Engineer: The target is a YlxR domain-containing protein from Chloroflexota: MPSAKPRRRPHLPQRTCVGCRQVLAKRSLTRVVRGPEGVRVDPSGKAPGRGAYVHDQGSCWEAALRGPLARALRTELSSEVRVALAAHAASLRAEAHG

The starting nanobody, numbered sequentially along its chain, is: EVQLVESGGGVVQPGGSLRLSCAASGFAISTNNMYWYRQAAGIERELIASIFKDGKIVYADSVKGRFTISRDNSENTMYLQMNSLRAEDTGLYYCVKVTPTGGIIIGWDVVWGQGTLVTVSS

The predicted pose of the binder on its target:
Amino acid sequence: MPSAKPRRRPHLPQRTCVGCRQVLAKRSLTRVVRGPEGVRVDPSGKAPGRGAYVHDQGSCWEAALRGPLARALRTELSSEVRVALAAHAASLRAEAHG
Amino acid sequence: EVQLVESGGGVVQPGGSLRLSCAASGFAISTNNMYWYRQAAGIERELIASIFKDGKIVYADSVKGRFTISRDNSENTMYLQMNSLRAEDTGLYYCVKVTPTGGIIIGWDVVWGQGTLVTVSS
């Protein structure tokens, strides 16, 4: 049986956003990583440790903070990490309006 | 030493107004993103208003239209004007500075004030 040859661009790495559950190009997502010094943002995408990805828009960050991010990283988020990530989500909302 | 000191909280009837102040020392508020959070009993802290160093402002939907954030850079002080207060606005109000830290992997340094109590009751 002949297989269909899909037309597509070269495949880019994809990851699931834990906020909206959509599969997106990795470069459009921010990696959050759990390391020995706690939960941090990893702009390189290469830091060692368990990671999770969030789409760079405020609604995805807000959704991720309600539980999915902590579950994906298999750790509770400290109040300071949660405060900082909420501030990040607000900055994305500000950028969307401007 | 970086410090934030909130003031202006008190007891007010529903529909009333209060103006909170956050006096900053050890850094300039004009070059930082600054935030108001509140915490009602038994609930996690809620981000309610943000003012960014470029002047953009974001409000939580629960306070939009009733609260106004502002700053006076010459007095190094941030304000929250709260109008049309409701019982659900009762809580401890914090001003907060959040600063990115680290190089390649980004963490945060969070500085809280001690909070000022707002009670809205009839």
């Amino acid at each position: 049986m002949p297989s269909a040859k899909p037309r597509r661009r070269p495949h880019l790495p994809q990851r699931t956003c834990v906020g909206c559950r959509q599969v997106l190009a990795k470069r459009s997502l921010t990696r959050v990583v759990r390391g020995p010094e706690g939960v941090r943002v990893d702009p390189s995408g290469k830091a060692p440790g368990r990671g999770a990805y969030v789409h760079d828009q405020g609604s995805c960050w807000e959704a991720a903070l309600r539980g999915p991010l902590a579950r994906a990283l298999r750790t509770e988020l400290s109040s300071e990490v949660r405060v900082a990530l909420a501030a990040h989500a607000a900055s994305l909302r500000a950028e969307a309006h401007g | 030493e970086v410090q934030l000191v909130e003031s202006g909280g008190g007891v007010v009837q529903p529909g009333g107004s209060l103006r909170l102040s956050c006096a900053a020392s050890g850094f300039a508020i004009s070059t930082n993103n600054m935030y108001w959070y509140r915490q009602a009993a038994g609930i996690e802290r809620e981000l309610i208003a943000s003012i960014f160093k470029d002047g953009k402002i974001v409000y939580a939907d629960s306070v939009k239209g009733r609260f106004t954030i502002s700053r006076d850079n010459s007095e190094n002080t941030m304000y929250l004007q709260m109008n049309s207060l409701r019982a659900e606005d009762t809580g401890l109000y914090y001003c907060v500075k959040v600063t990115p830290t680290g190089g390649i992997i980004i963490g945060w340094d969070v500085v809280w004030g001690q909070g000022t109590l707002v009670t809205v009751s009839s």

Analyst: All structures and binding outcomes here are computed predictions, not experimental observations.

Engineer: Do phenylalanine in place of the binder's Tyr35, leucine in place of Lys56 and leucine in place of Ile106 improve binding, or are they a liability?

Analyst: They're a large predicted liability. The original residues touch the target's Ala87, Ala94 and Pro43, respectively, and Ile106 forms a backbone hydrogen bond with target Val41. The variant has no reliable pose, so the cause is unclear.

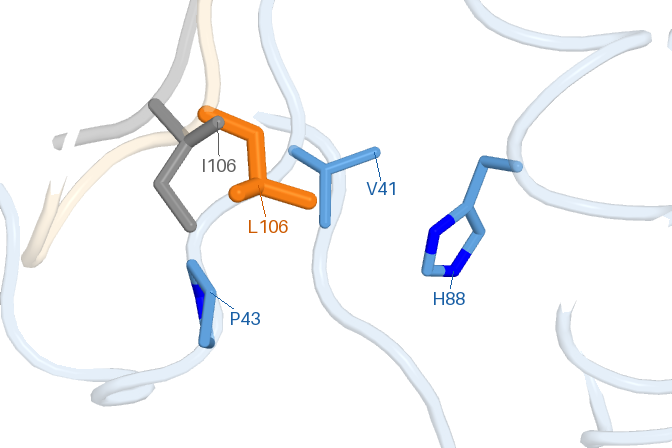
Leucine in place of Ile106 near target Val41, Pro43 and His88, with the old side chain gray, the new orange and target residues blue. Each close-up shows one of several predicted models, with close polar atoms joined by dashes; some don't hold up in repeat predictions, and the text doesn't count them.

Engineer: What is expected from phenylalanine in place of Ile105, aspartate in place of Ile106 and valine in place of Trp108?

Analyst: Probably much diminished binding. In the starting CDR3 loop, Ile105 rests on target Arg40 and Ala47, while Trp108 covers Arg40, Val41, Ala84 and Leu85. Adding charge and removing that broad ring may disrupt packing, but the variant can't be placed confidently.

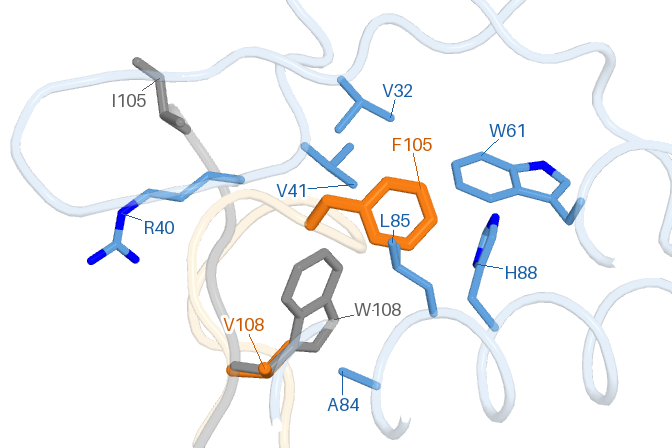
Phenylalanine in place of Ile105 and valine in place of Trp108, overlaid on the earlier pose near target Arg40, Val41 and Ala84.

Engineer: Does isoleucine in place of Val98 give better affinity than the start has?

Analyst: Yes, better predicted affinity. In CDR3, valine touches target Ala84, while isoleucine also reaches Val83. Its extra carbon plausibly covers more of this nonpolar helix surface. This becomes the working design.

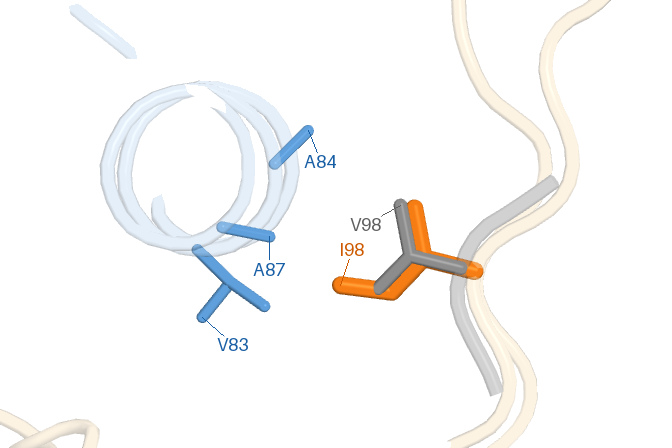
Isoleucine in place of Val98, with target Val83, Ala84 and Ala87.

Engineer: Would tyrosine in place of Trp108 make the working design bind any differently?

Analyst: No, essentially no differently, as modelled. Tyrosine keeps target Ala84, gives up Arg40, Val41 and Leu85, and hydrogen-bonds to His88. That bond may offset the lost packing. Tryptophan stays.

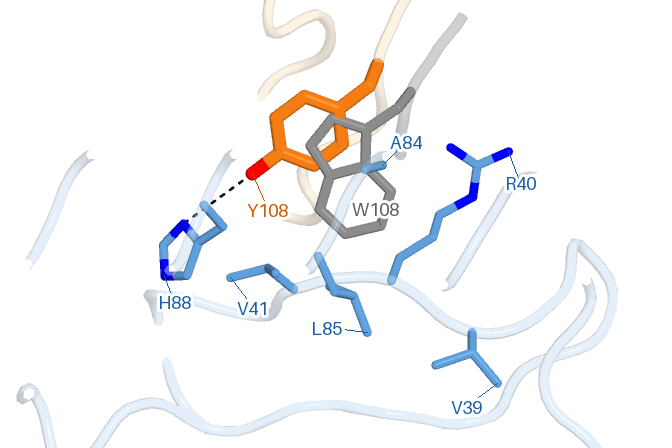
Tyrosine in place of Trp108, with target Arg40, Val41, Ala84, Leu85 and His88.

Engineer: Does serine in place of Gly107 give the target a stronger partner?

Analyst: No, an equivalent one is predicted. This CDR3 glycine grazes target Arg40, whereas serine packs against it and adds a hydrogen bond. Binder Val58 loses contact with target Ala90, perhaps cancelling the gain. Glycine stays.

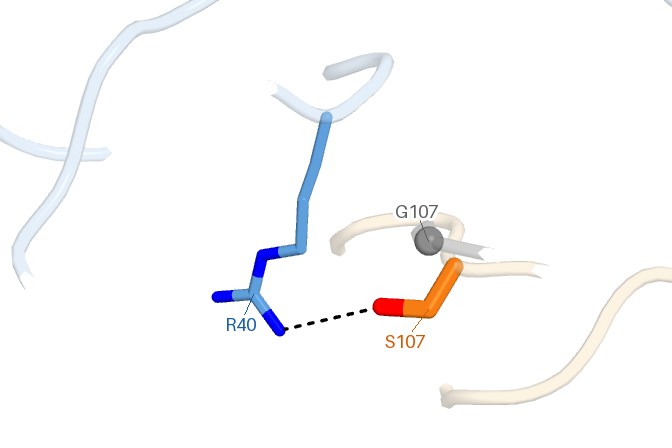
Serine in place of Gly107, beside target Arg40.

Engineer: Do leucine in place of Tyr35, leucine in place of Phe52 and threonine in place of Ile105 help binding or hurt it?

Analyst: They're predicted to hurt badly. Phe52, in CDR2, lies across target Ala90, Ser91 and Ala94, and Tyr35, in CDR1, covers Ala87. Flat rings may suit these small helix residues, but no dependable pose emerges and no change is isolated.

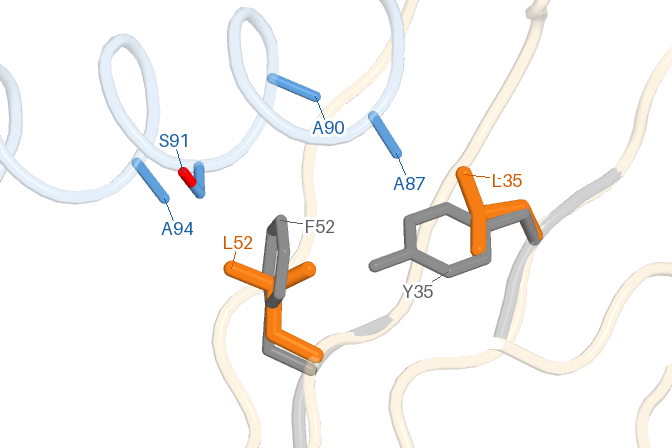
Leucines in place of Phe52 and Tyr35, overlaid on the earlier pose near target Ala87, Ala90, Ser91 and Ala94.

Engineer: What should we expect from isoleucine in place of Tyr35, asparagine in place of Tyr59 and serine in place of Trp108?

Analyst: Probably far weaker binding. Tyr59 only brushes target Arg93, so losing the other two rings, both well packed, seems the likelier cause. Without a trustworthy pose, that remains an inference.

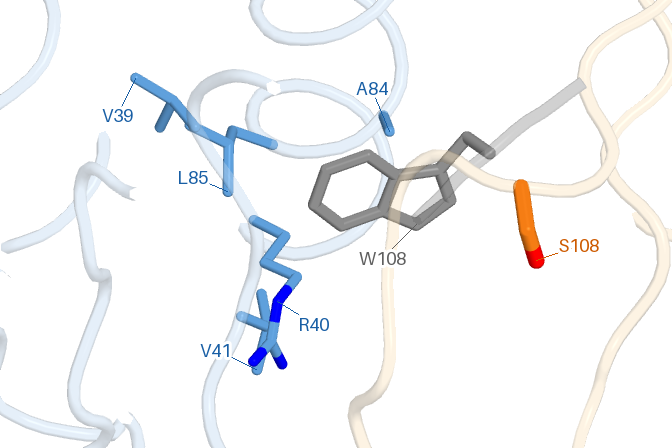
Serine in place of Trp108, with target Arg40, Val41, Ala84 and Leu85.

Engineer: Does tyrosine in place of Val110 give better affinity than the working design has?

Analyst: No, far poorer predicted affinity. This CDR3 valine sits against target Glu80. Tyrosine may be too bulky there, though its own contacts can't be established.

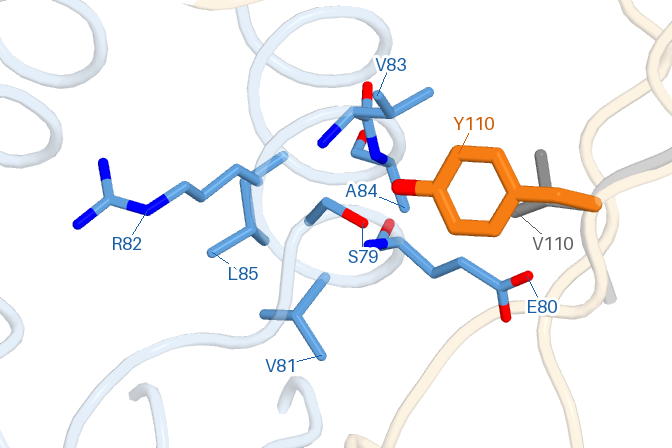
Tyrosine in place of Val110, overlaid on the earlier pose near target Glu80, Val83 and Ala84.

Engineer: Would asparagine in place of Tyr35, tryptophan in place of Phe52 and methionine in place of Gly107 alter binding?

Analyst: Yes, it's expected to weaken greatly. The ring over target Ala87 disappears, while bulk is added where the binder meets Ala90 and Arg40. Either lost packing or crowding could be responsible; the pose is too uncertain to tell.

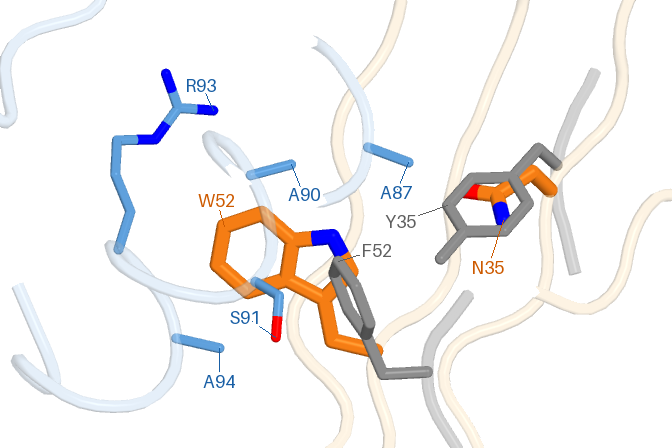
Tryptophan in place of Phe52 and asparagine in place of Tyr35, with target Ala87, Ala90, Ser91 and Ala94.

Engineer: Do glycine in place of Tyr59, threonine in place of Ile106 and glutamate in place of Gly107 make a stronger partner?

Analyst: No, a weaker one is predicted. Threonine merely skims target Glu37 and Val39, without isoleucine's backbone bond to Val41 or packing against Pro43. The new glycine and glutamate make no lasting contact. The changes may together shift CDR3 off the target's strand.

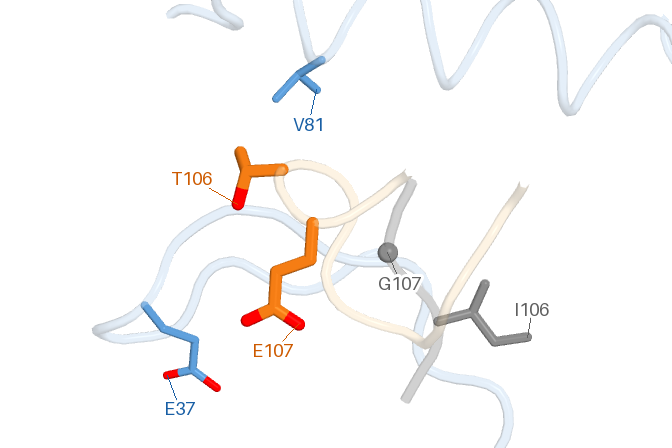
Threonine in place of Ile106 and glutamate in place of Gly107 near target Glu37 and Val81, with the old binder overlaid on the new pose.

Engineer: Are glutamate in place of Gly102, threonine in place of Ile104 and isoleucine in place of Val110 an improvement or a liability?

Analyst: A predicted improvement, which the contacts don't explain. Within CDR3, position 102 still has no steady contact, 104 still grazes target Pro43, and 110 still rests on Glu80. Binder Glu44 even loses its salt bridge to target Arg82. All three join the working design, with none individually credited.

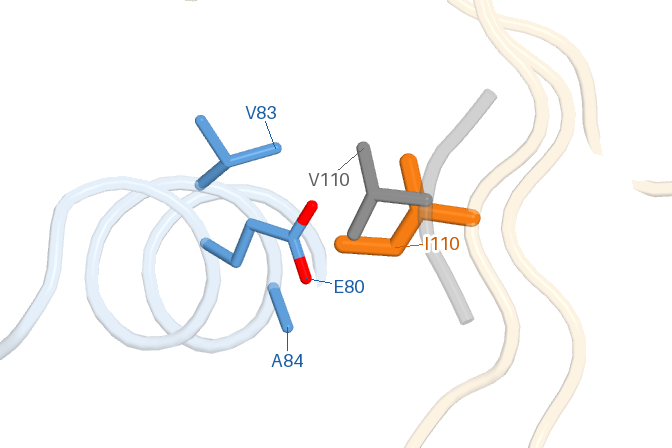
Isoleucine in place of Val110, with target Glu80, Val83 and Ala84.

Engineer: What is the expected outcome of threonine in place of Ile57, glycine in place of Glu102 and proline in place of Thr104?

Analyst: Probably unchanged binding. Positions 57 and 102 lack steady contacts either way, and proline only brushes target Val41, Asp42 and Pro43. The Glu44 salt bridge returns and binder Ile110 reaches target Val83, without net benefit. These changes aren't kept.

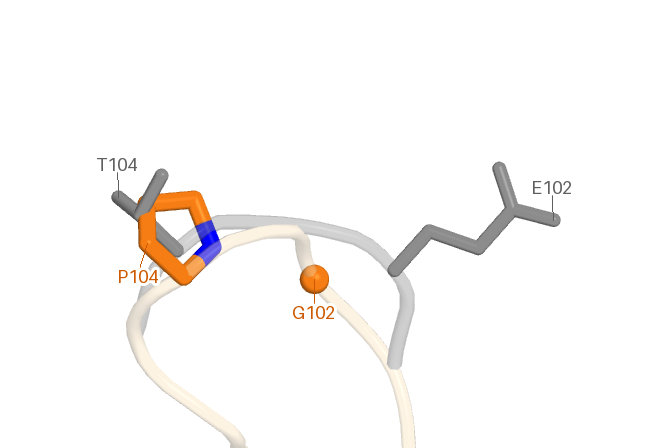
Proline in place of Thr104 and glycine in place of Glu102, with no target residue close enough to draw.

Engineer: Does phenylalanine in place of Ser50 give better affinity?

Analyst: No, much poorer computed affinity. This CDR2 serine scarcely reaches target Ala90. Phenylalanine packs there, but binder Phe52 loses its own Ala90 contact. Despite contacts gained elsewhere, the new ring may displace a more useful neighbour.

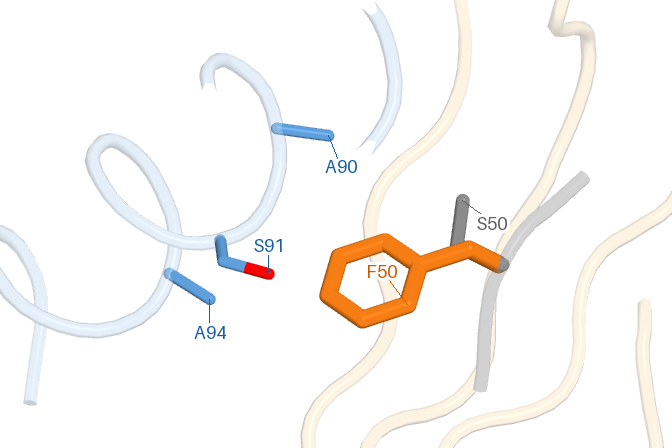
Phenylalanine in place of Ser50, with target Ala90, Ser91 and Ala94.

Engineer: Would it bind differently with threonine in place of Val58, valine in place of Ile98 and phenylalanine in place of Trp108?

Analyst: Yes, far more weakly, as modelled. Threonine keeps target Arg93 and Ala94. Ile98 now only grazes the helix, while valine packs against Ala87. Phenylalanine loses Arg40 and Leu85 but gains His88, without tyrosine's hydrogen bond. That trade and undoing the earlier gain at 98 could both contribute.

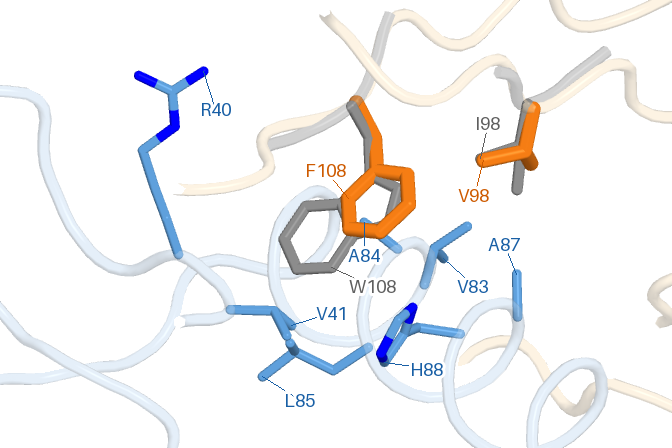
Phenylalanine in place of Trp108 and valine in place of Ile98, with target Arg40, Ala84, Leu85, Ala87 and His88.

Engineer: Does aspartate in place of Ser50 make a stronger partner than the working design?

Analyst: No, a far weaker one is predicted. Both residues just skim target Ala90, so contacts don't explain it. Confining a charge beside a nonpolar surface may be costly.

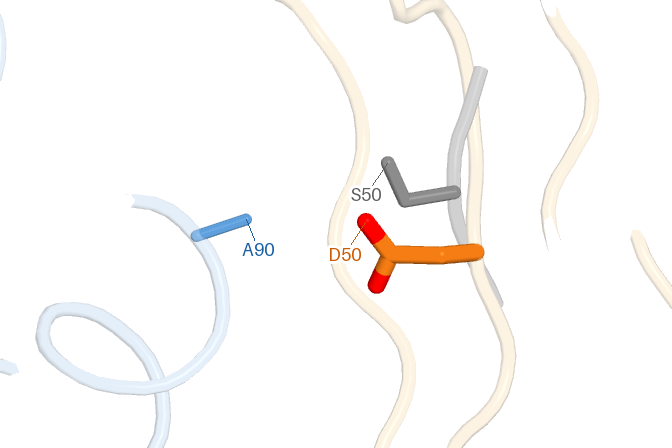
Aspartate in place of Ser50, beside target Ala90.

Engineer: Does lysine in place of Ile110 improve binding, or is it a liability?

Analyst: It's a severe predicted liability. Isoleucine packs against target Glu80, and lysine yields no reliable pose despite its complementary charge. Together with the tyrosine result, this suggests the site prefers compact, branched hydrophobic residues.

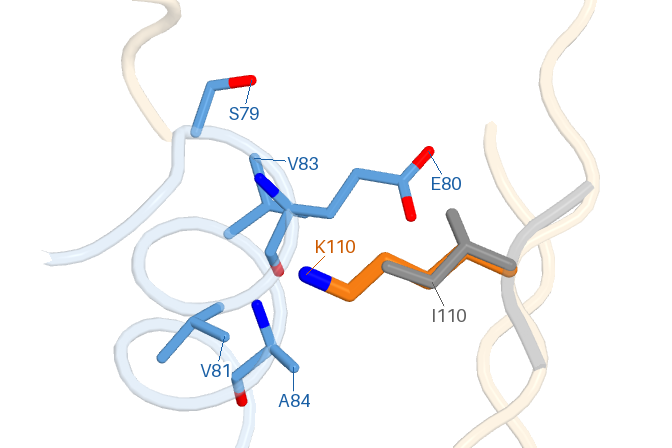
Lysine in place of Ile110, overlaid on the earlier pose near target Glu80, Val83 and Ala84.

Engineer: Which design ranks best overall?

Analyst: The one carrying Ile98, Glu102, Thr104 and Ile110. It's predicted to bind far better than the start, with moderate confidence in its interface: EVQLVESGGGVVQPGGSLRLSCAASGFAISTNNMYWYRQAAGIERELIASIFKDGKIVYADSVKGRFTISRDNSENTMYLQMNSLRAEDTGLYYCVKITPTEGTIIGWDIVWGQGTLVTVSS

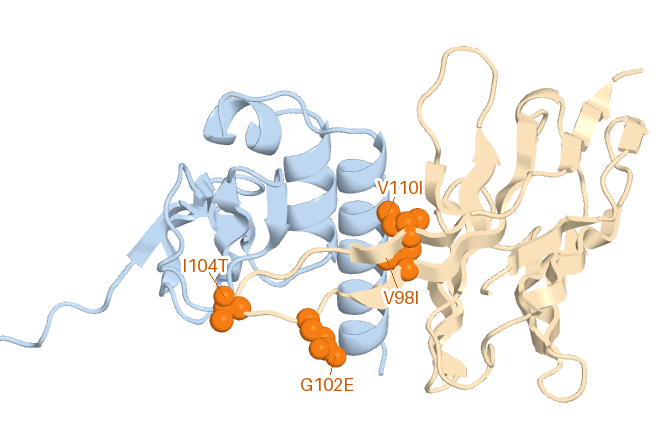
The final complex, with the target pale blue, the binder pale orange and side chains that differ from the start as orange spheres.

Engineer: What does this target want from a binder?

Analyst: The predictions favor aromatic and aliphatic packing along its alanine-rich helix: binder Tyr35 on Ala87, Phe52 across Ala90, Ser91 and Ala94, and Val58 on Arg93 and Ala94. From the framework, Tyr37 and Trp112 meet target Val83, and Leu47 meets Ala86.

In CDR3, they favor Ile105 against target Arg40, Ile106 holding its backbone bond to Val41, isoleucine at 98, tryptophan or tyrosine at 108, and a compact hydrophobic residue at 110. They argue against bulk or negative charge at 50, a large ring or lysine at 110, and removing several interface rings at once.